A nanobody against the head-tail adaptor protein

The surface this nanobody covered on the head-tail adaptor protein was a patch of strands and loops, mixing hydrophobic and charged side chains.

The target sequence: MLGTETVVVAGDFVRDEDGKVTQSAGIGPVAGCQVQPLTSQELVERGRSATDDAVRVLLPITDGITRDSLLVVRGVTYQIDGNPQPYVDPDDPELSGYDIEATRREG

The starting nanobody: QVQLVESGGGLVQSGDSLRLSCTASGRSISSFLMGWYRQAPGKRRELVADIESDGVTYYADSVKGRFTISRDNTKDTVYLQMNSLKPEDTAVYYCNAIDFDELPEYWGKGTQVTVSS

Backbone model:
């Protein structure tokens, strides 16, 4: 168990045949997560705006998570930065998971 | 809760212009995807235009070059400038807001636009 927080893994926004933005299917709530805000210093070190609302999320191994998934943390929607790569801990499988950076998704 | 109120509709002649306004109350709309939809009698509601919080716009092909969407986040207001109106633009126009946090969607009551030949 990586942490005690539940994060909702939601589907991305897509345009339907009428041009309307709708949300695709998601995976749903994932328990056992840890959420760490990125500091202004960490954002600057990554070449990003120091004012970005961004998080690092440690998530258990979750079938179906992709770079297009959204992470909802305490009601705030974040877009995954990059491509989520699973880590499998060879000595302790319960520490396996994703280490994902994500930035707040705004309209 | 967010409440959306449209204004600026009316009866005009082909070739005229109208400017629609949609004002939000309840919460700031600065982070919302704001949009205009329209529905003519017997037809499906269709997207006209939307505008992201950072100002990036999207237009239906049928209105590109004639309509302009804009937003003023300090007044919680979104506008649709409609130029070179045609009878086919006749519809009820609805304001829409999508808040990506918790993903609620809000709709206005609509304002009628009628374009006579």
């Amino acid at each position: 168990m990586l942490g005690t927080e539940t994060v909702v893994v939601a589907g991305d926004f897509v345009r339907d045949e009428d041009g309307k933005v709708t949300q695709s299917a998601g995976i749903g709530p994932v328990a056992g997560c840890q959420v760490q805000p990125l500091t202004s210093q960490e954002l600057v070190e990554r070449g990003r705006s120091a004012t970005d609302d961004a998080v690092r999320v440690l998530l258990p191994i979750t079938d179906g998570i992709t770079r297009d998934s959204l992470l909802v943390v305490r009601g705030v929607t974040y877009q995954i930065d990059g491509n989520p790569q699973p880590y499998v801990d060879p000595d302790d499988p319960e520490l396996s998971g994703y280490d994902i950076e994500a930035t707040r998704r705004e309209g | 809760q967010v409440q959306l109120v449209e204004s600026g509709g009316g009866l005009v002649q082909s070739g005229d212009s109208l400017r629609l306004s949609c004002t939000a109350s309840g919460r700031s709309i600065s982070s919302f995807l704001m949009g205009w939809y329209r529905q003519a009698p017997g037809k499906r509601r269709e997207l006209v235009a939307d505008i992201e919080s950072d100002g990036v716009t999207y237009y239906a092909d049928s209105v590109k070059g004639r309509f302009t969407i804009s937003r003023d986040n300090t007044k919680d207001t979104v506008y649709l400038q409609m130029n070179s109106l045609k009878p086919e633009d006749t519809a009820v126009y609805y304001c829409n807001a999508i808040d990506f946090d918790e993903l609620p969607e809000y709709w206005g009551k609509g304002t009628q636009v009628t374009v006579s030949s």

Every structure and effect on binding here was a computer prediction, never a measurement. Numbering runs sequentially along each chain, without an antibody scheme, and residues are the binder's unless marked as the target's. Each variant was compared with the parent sequence, the best design up to then.

1. We began in CDR3 with Asp101→Ala and Glu102→Arg. Asp101 formed a salt bridge with target Arg104, and Glu102 a backbone hydrogen bond with target Gly75. The variant was predicted to bind about as well as the parent, which stayed. Ala101 made backbone hydrogen bonds with target Thr77 and Arg105, perhaps offsetting the lost bridge and Arg102's like charge near target Arg104.

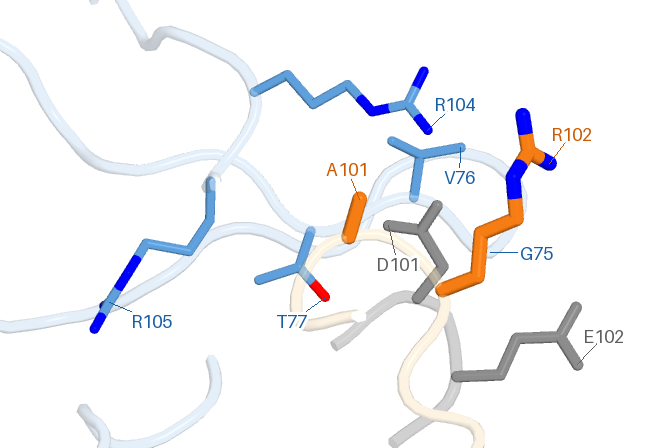
Asp101→Ala and Glu102→Arg near target Thr77 and Arg104, with old side chains gray, new ones orange and target residues blue. Only one of the repeated predictions is pictured each time, with dashes for its possible hydrogen bonds; the text goes by what most predictions agree on, which may be fewer bonds.

2. Next came Glu52→Asp and Asp101→Gly. Glu52 rested against target Gly107, while Asp101 engaged target Val76, Thr77 and Arg104. Predicted affinity fell. No reliable pose emerged; glycine may have loosened CDR3, though the shorter acid could also have mattered.

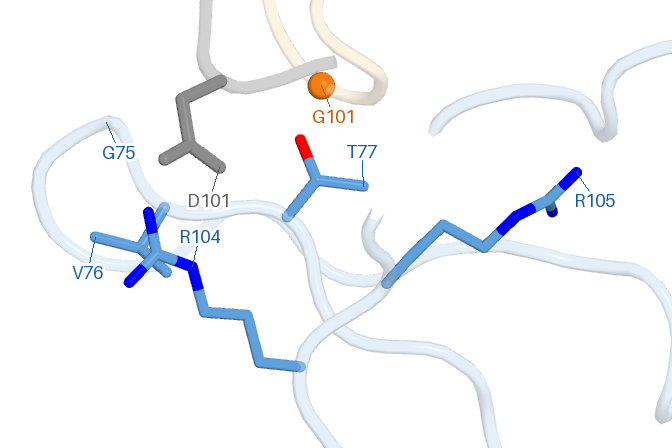
Asp101→Gly, overlaid on the parent's pose near target Val76, Thr77 and Arg104.

3. Ser31→Tyr, Leu33→Ser and Ile98→Val came together. Ser31's backbone bonded to target Gly107, Leu33 lay against target Val21, and Ile98 grazed that valine. With these swaps, the binder was expected to fall far short of the parent. Its placement became uncertain, possibly because less hydrophobic surface covered the valine.

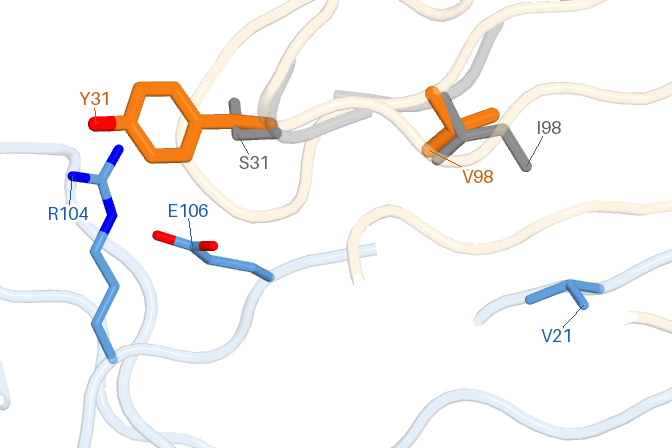
Ser31→Tyr and Ile98→Val, overlaid on the parent's pose near target Val21 and Glu106.

4. Asp101→Ala was paired with Pro104→Glu. Asp101 held its bridge to target Arg104, while Pro104 had no steady partner. The modelled complex showed greatly improved binding, and this variant became the parent. Ala101 bonded through its backbone to target Thr77, and Glu104 only brushed target Phe13. Elsewhere, Ile98 settled against target Phe13 and Val21, and Tyr58 against target Gly19, while Ser31, Glu52 and Ser53 lost their hold on target Gly107. Removing proline may have let CDR3 reseat, though neither swap was tested alone.

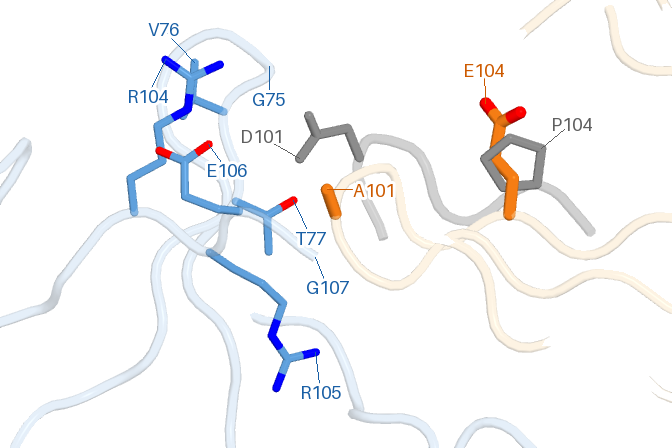
Asp101→Ala and Pro104→Glu near target Thr77, Arg104 and Arg105.

5. We turned to Phe100→Tyr and Leu103→Thr. Both old residues touched target Phe13, and Leu103 also met target Leu70 and Thr77. The variant performed far worse than the parent in the prediction. No dependable pose formed; small, polar threonine probably suited that largely hydrophobic site poorly.

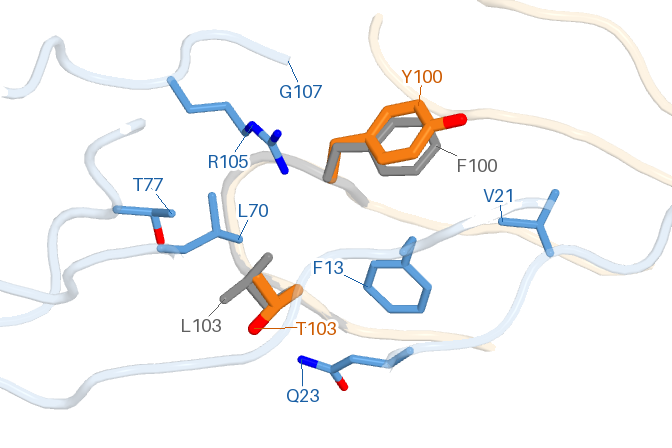
Leu103→Thr and Phe100→Tyr, overlaid on the parent's pose near target Phe13, Leu70 and Thr77.

6. Phe100→Tyr, Leu103→Gly and Glu104→Leu changed three residues around target Phe13, which the first two pressed against and the third skimmed. This was a much poorer predicted binder, without a settled pose. Glycine would leave the leucine's space empty, and a leucine next door apparently could not compensate.

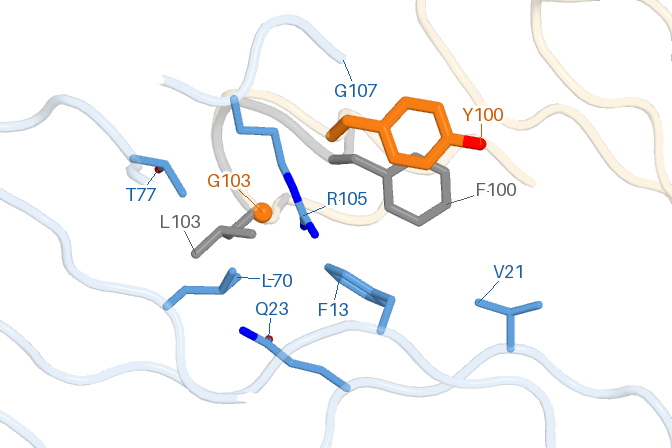
Phe100→Tyr and Leu103→Gly, overlaid on the parent's pose near target Phe13 and Leu70.

7. Then came Tyr58→Phe, Ala101→Gly and Leu103→Val. Tyr58 covered target Arg15 and Gly19, Ala101 bonded to target Thr77, and Leu103 nestled beside target Phe13 and Leu70. Computed affinity dropped sharply, and the pose was unreliable. Valine's shorter reach and glycine's flexibility were both plausible causes.

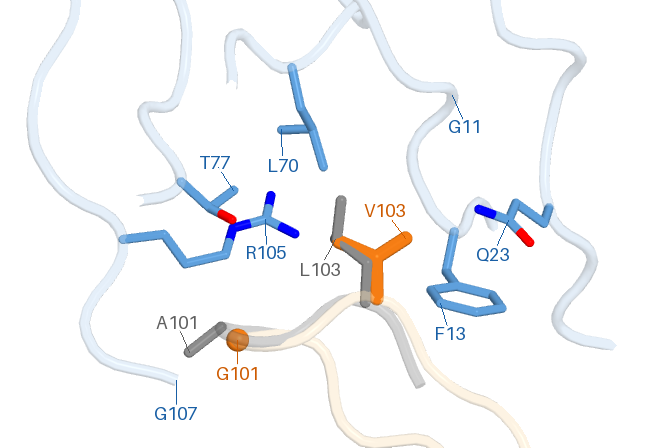
Leu103→Val and Ala101→Gly near target Phe13, Leu70 and Thr77.

8. This variant combined Asp50→Glu, Tyr58→His and Glu104→Lys. Asp50 formed a salt bridge with target Arg15, Tyr58 lay over that arginine and target Gly19, and Glu104 skimmed target Phe13. The binder was predicted to underperform the parent. Glu50 kept the bridge, but His58 scarcely reached the arginine and Leu47 left target Gly19. That thinner coverage may have outweighed Phe100's new contact with target Val21.

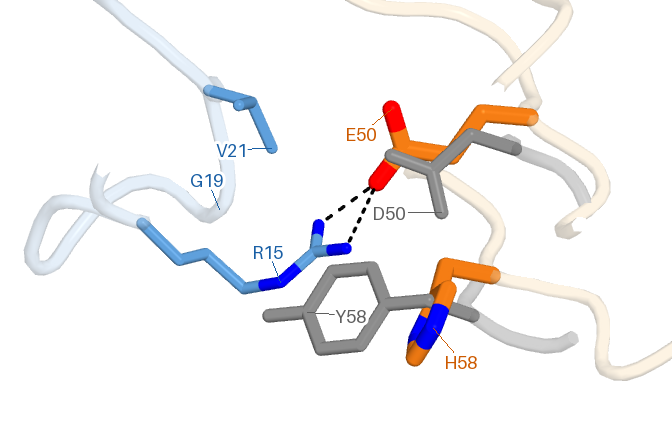
Asp50→Glu and Tyr58→His near target Arg15 and Gly19.

9. Ser31→Asn accompanied Tyr58→Ser. Ser31 grazed target Glu106 and Gly107, while Tyr58 covered target Arg15 and Gly19. The modelled complex showed impaired binding. Asn31 behaved like its predecessor, but Ser58 kept only a faint touch on the arginine, suggesting that the large ring mattered.

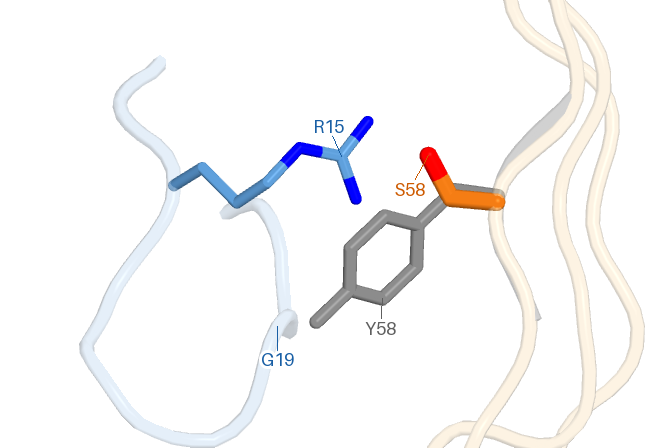
Tyr58→Ser near target Arg15 and Gly19.

10. Ile98→Asn, Phe100→Tyr and Leu103→Trp replaced three hydrophobic neighbors of target Phe13; Ile98 also touched target Val21. The variant was computed to perform far worse than the parent, with no credible pose. Asparagine brought polarity to a greasy patch, and tryptophan may have crowded it.

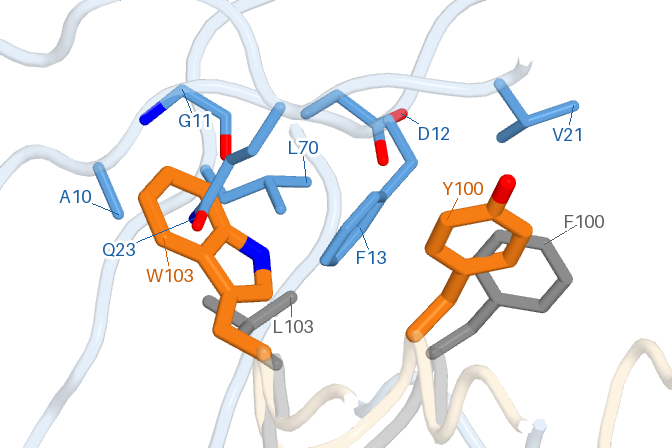
Leu103→Trp and Phe100→Tyr, overlaid on the parent's pose near target Phe13 and Leu70.

11. Leu33→Ile and Leu103→Tyr altered two leucines, one against target Val21 and the other against target Phe13, Leu70 and Thr77. The predicted result was a much weaker binder that could not be placed confidently. Tyrosine's bulk or isoleucine's different branching may have spoiled the fit.

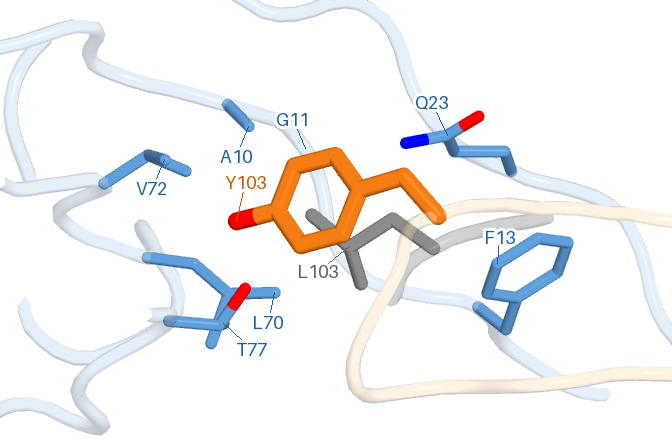
Leu103→Tyr, overlaid on the parent's pose near target Phe13, Leu70 and Thr77.

12. Next were Phe32→Leu, Phe100→Tyr and Glu102→Arg. Phe32 had no steady partner, Phe100 leaned on target Phe13, and Glu102 brushed target Gly75. Predicted affinity improved, and all three swaps entered the parent sequence. Tyr100 kept its packing and added a backbone hydrogen bond to target Arg105, while Glu52 gained a salt bridge with target Arg15. Leu32 still had no steady contact, and Arg102 only grazed target Thr77. The new bonds probably helped, though no single swap could be credited. Tyrosine's acceptability here cast further suspicion on position 103 in variants 5, 6 and 10.

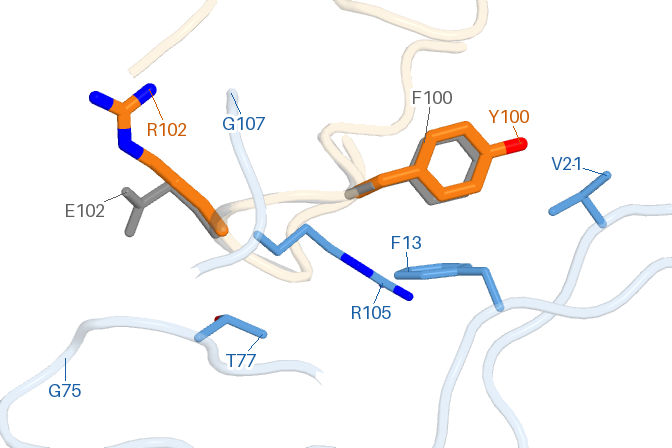
Phe100→Tyr and Glu102→Arg near target Phe13, Thr77 and Arg105.

13. Tyr58→Phe came with Ala101→Pro. Tyr58 covered target Arg15 and Gly19, while Ala101 bonded to target Thr77 and touched target Arg105. The binder was expected to trail the parent by a wide margin. Phe58 kept both contacts, and Pro101 kept the bond but shifted toward target Glu106 and Gly107. These contacts hardly explained the loss; proline's rigidity or the missing hydroxyl might have.

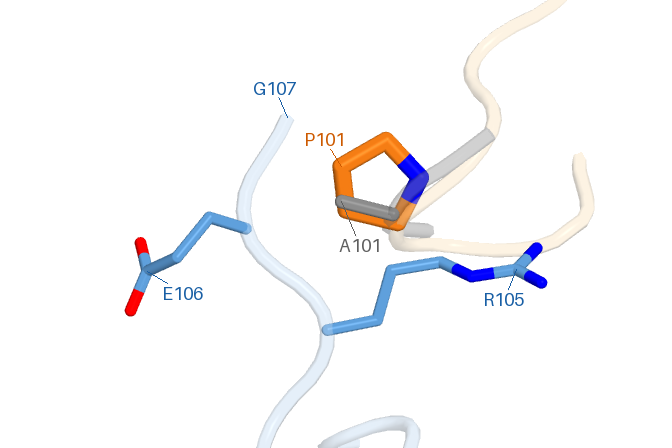
Ala101→Pro near target Arg105, Glu106 and Gly107.

14. We moved to Glu52→Met, Ile98→Val and Tyr100→Lys. Glu52 paired with target Arg15, Ile98 spanned target Phe13 and Val21, and Tyr100 met target Phe13 and Arg105. The complex showed weaker computed binding. Lys100 retained tyrosine's contacts, but Met52 lost the salt bridge and Val98 no longer reached the target's valine; either loss could have contributed.

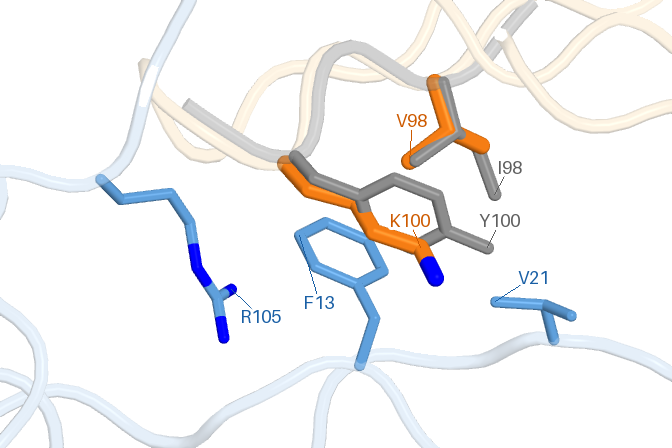
Tyr100→Lys and Ile98→Val near target Phe13, Val21 and Arg105.

15. Tyr58→Trp and Glu104→Asn replaced the ring over target Arg15 and Gly19 and the acid skimming target Phe13. The variant was predicted to perform on par with the parent, which was retained. Trp58 lay against target Asp18 and Gly19, apparently a fair exchange. Asn104 remained peripheral, suggesting that a negative charge there was dispensable.

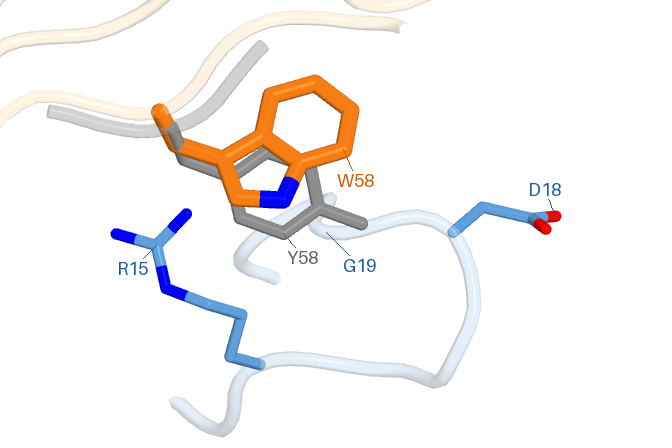
Tyr58→Trp near target Arg15, Asp18 and Gly19.

16. Asp50→Tyr, Ile98→Ser and Leu103→Ile changed an acid paired with target Arg15 and two side chains against target Phe13. This was a far poorer binder by prediction, lacking a trustworthy pose. Losing the charge pair while disturbing the hydrophobic cluster was probably too much.

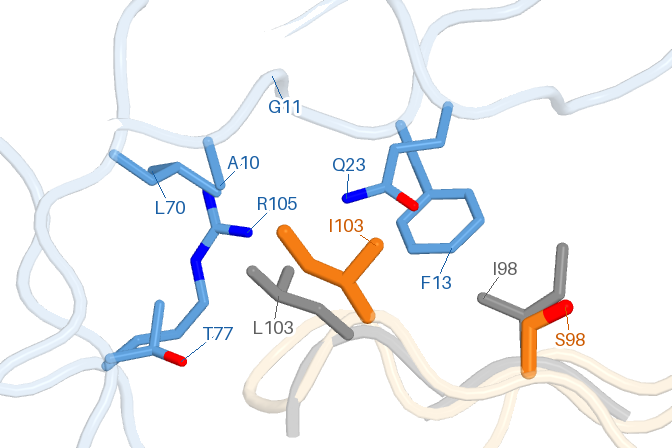
Leu103→Ile and Ile98→Ser, overlaid on the parent's pose near target Phe13 and Leu70.

17. Leu33→Ile, Asp50→Phe and Ile98→Val followed. Leu33 and Ile98 flanked target Val21, and Asp50 paired with target Arg15. Expected affinity fell steeply, and no convincing pose remained. Phenylalanine cannot form a salt bridge, and the other swaps may have loosened the packing around the valine.

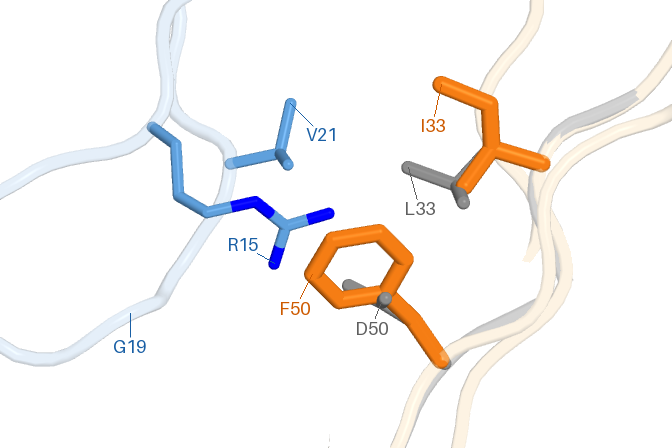
Asp50→Phe and Leu33→Ile, overlaid on the parent's pose near target Arg15 and Val21.

18. Tyr58→Trp was combined with Leu103→Phe. Tyr58 covered target Arg15 and Gly19, and Leu103 sat among target Phe13, Leu70 and Thr77. The binder was computed to lag far behind the parent, with an uncertain pose. Since variant 15 had tolerated Trp58, the likelier cause was a phenylalanine ring ill-fitted to leucine's space.

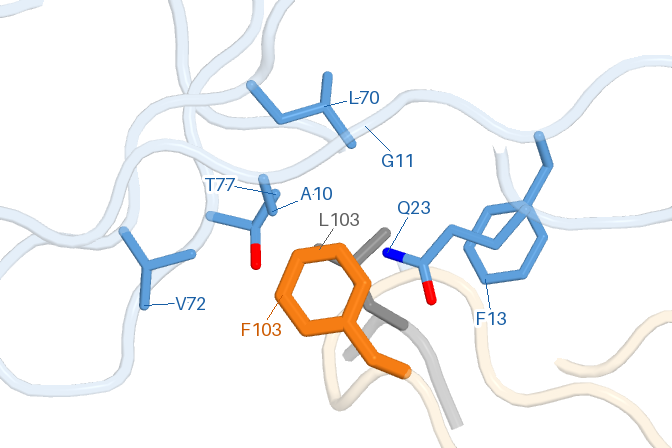
Leu103→Phe near target Phe13, Leu70 and Thr77.

19. Ser31→Leu joined Ala101→Val. Ser31 grazed target Gly107, while Ala101 met target Thr77 and Arg105. Modelled binding was essentially unchanged, so the parent stayed. Leu31 rested on target Gly107, and Val101 added target Glu106 to alanine's contacts. Extra packing at this edge seemed to buy little.

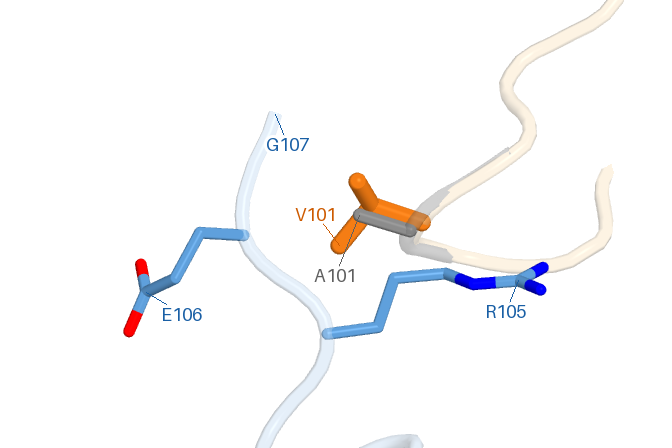
Ala101→Val near target Arg105, Glu106 and Gly107.

The best design overall was variant 12, carrying Phe32→Leu, Phe100→Tyr, Asp101→Ala, Glu102→Arg and Pro104→Glu. It was predicted to bind far better than the starting nanobody, although its interface was only moderately certain.

Its sequence: QVQLVESGGGLVQSGDSLRLSCTASGRSISSLLMGWYRQAPGKRRELVADIESDGVTYYADSVKGRFTISRDNTKDTVYLQMNSLKPEDTAVYYCNAIDYARLEEYWGKGTQVTVSS

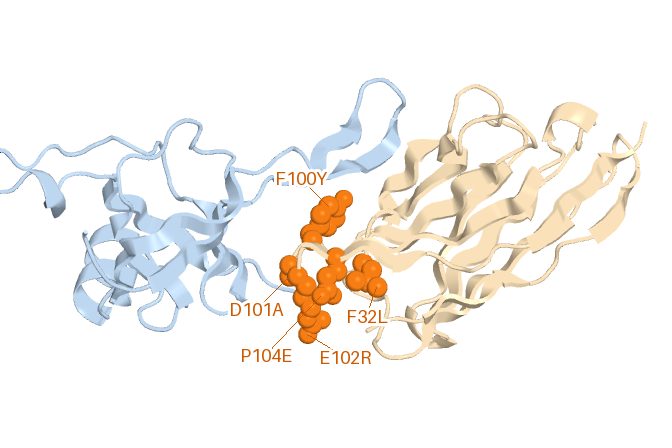
The final complex, with the target pale blue, the binder pale orange and side chains changed from the start as orange spheres.

So what did this target want? The predictions favored hydrophobic cover for target Phe13, Val21 and Leu70, supplied by Leu33, Ile98, an aromatic residue at 100 and especially Leu103. Every variant replacing that leucine fared far worse, whether the substitute was smaller, larger or merely branched differently, though each carried other swaps too. Around target Arg15 and Gly19, the predictions favored acids at 50 and 52 and a large ring, tyrosine or tryptophan, at 58. Framework residues Tyr37 and Leu47 touched target Lys20 and Gly19 but were never varied. At 101, alanine or valine suited the backbone hydrogen bond to target Thr77. The predictions argued against glycine or proline at 101, a return to proline at 104, small residues at 58, shorter or polar ones at 98, and giving up the acids beside the target's arginine.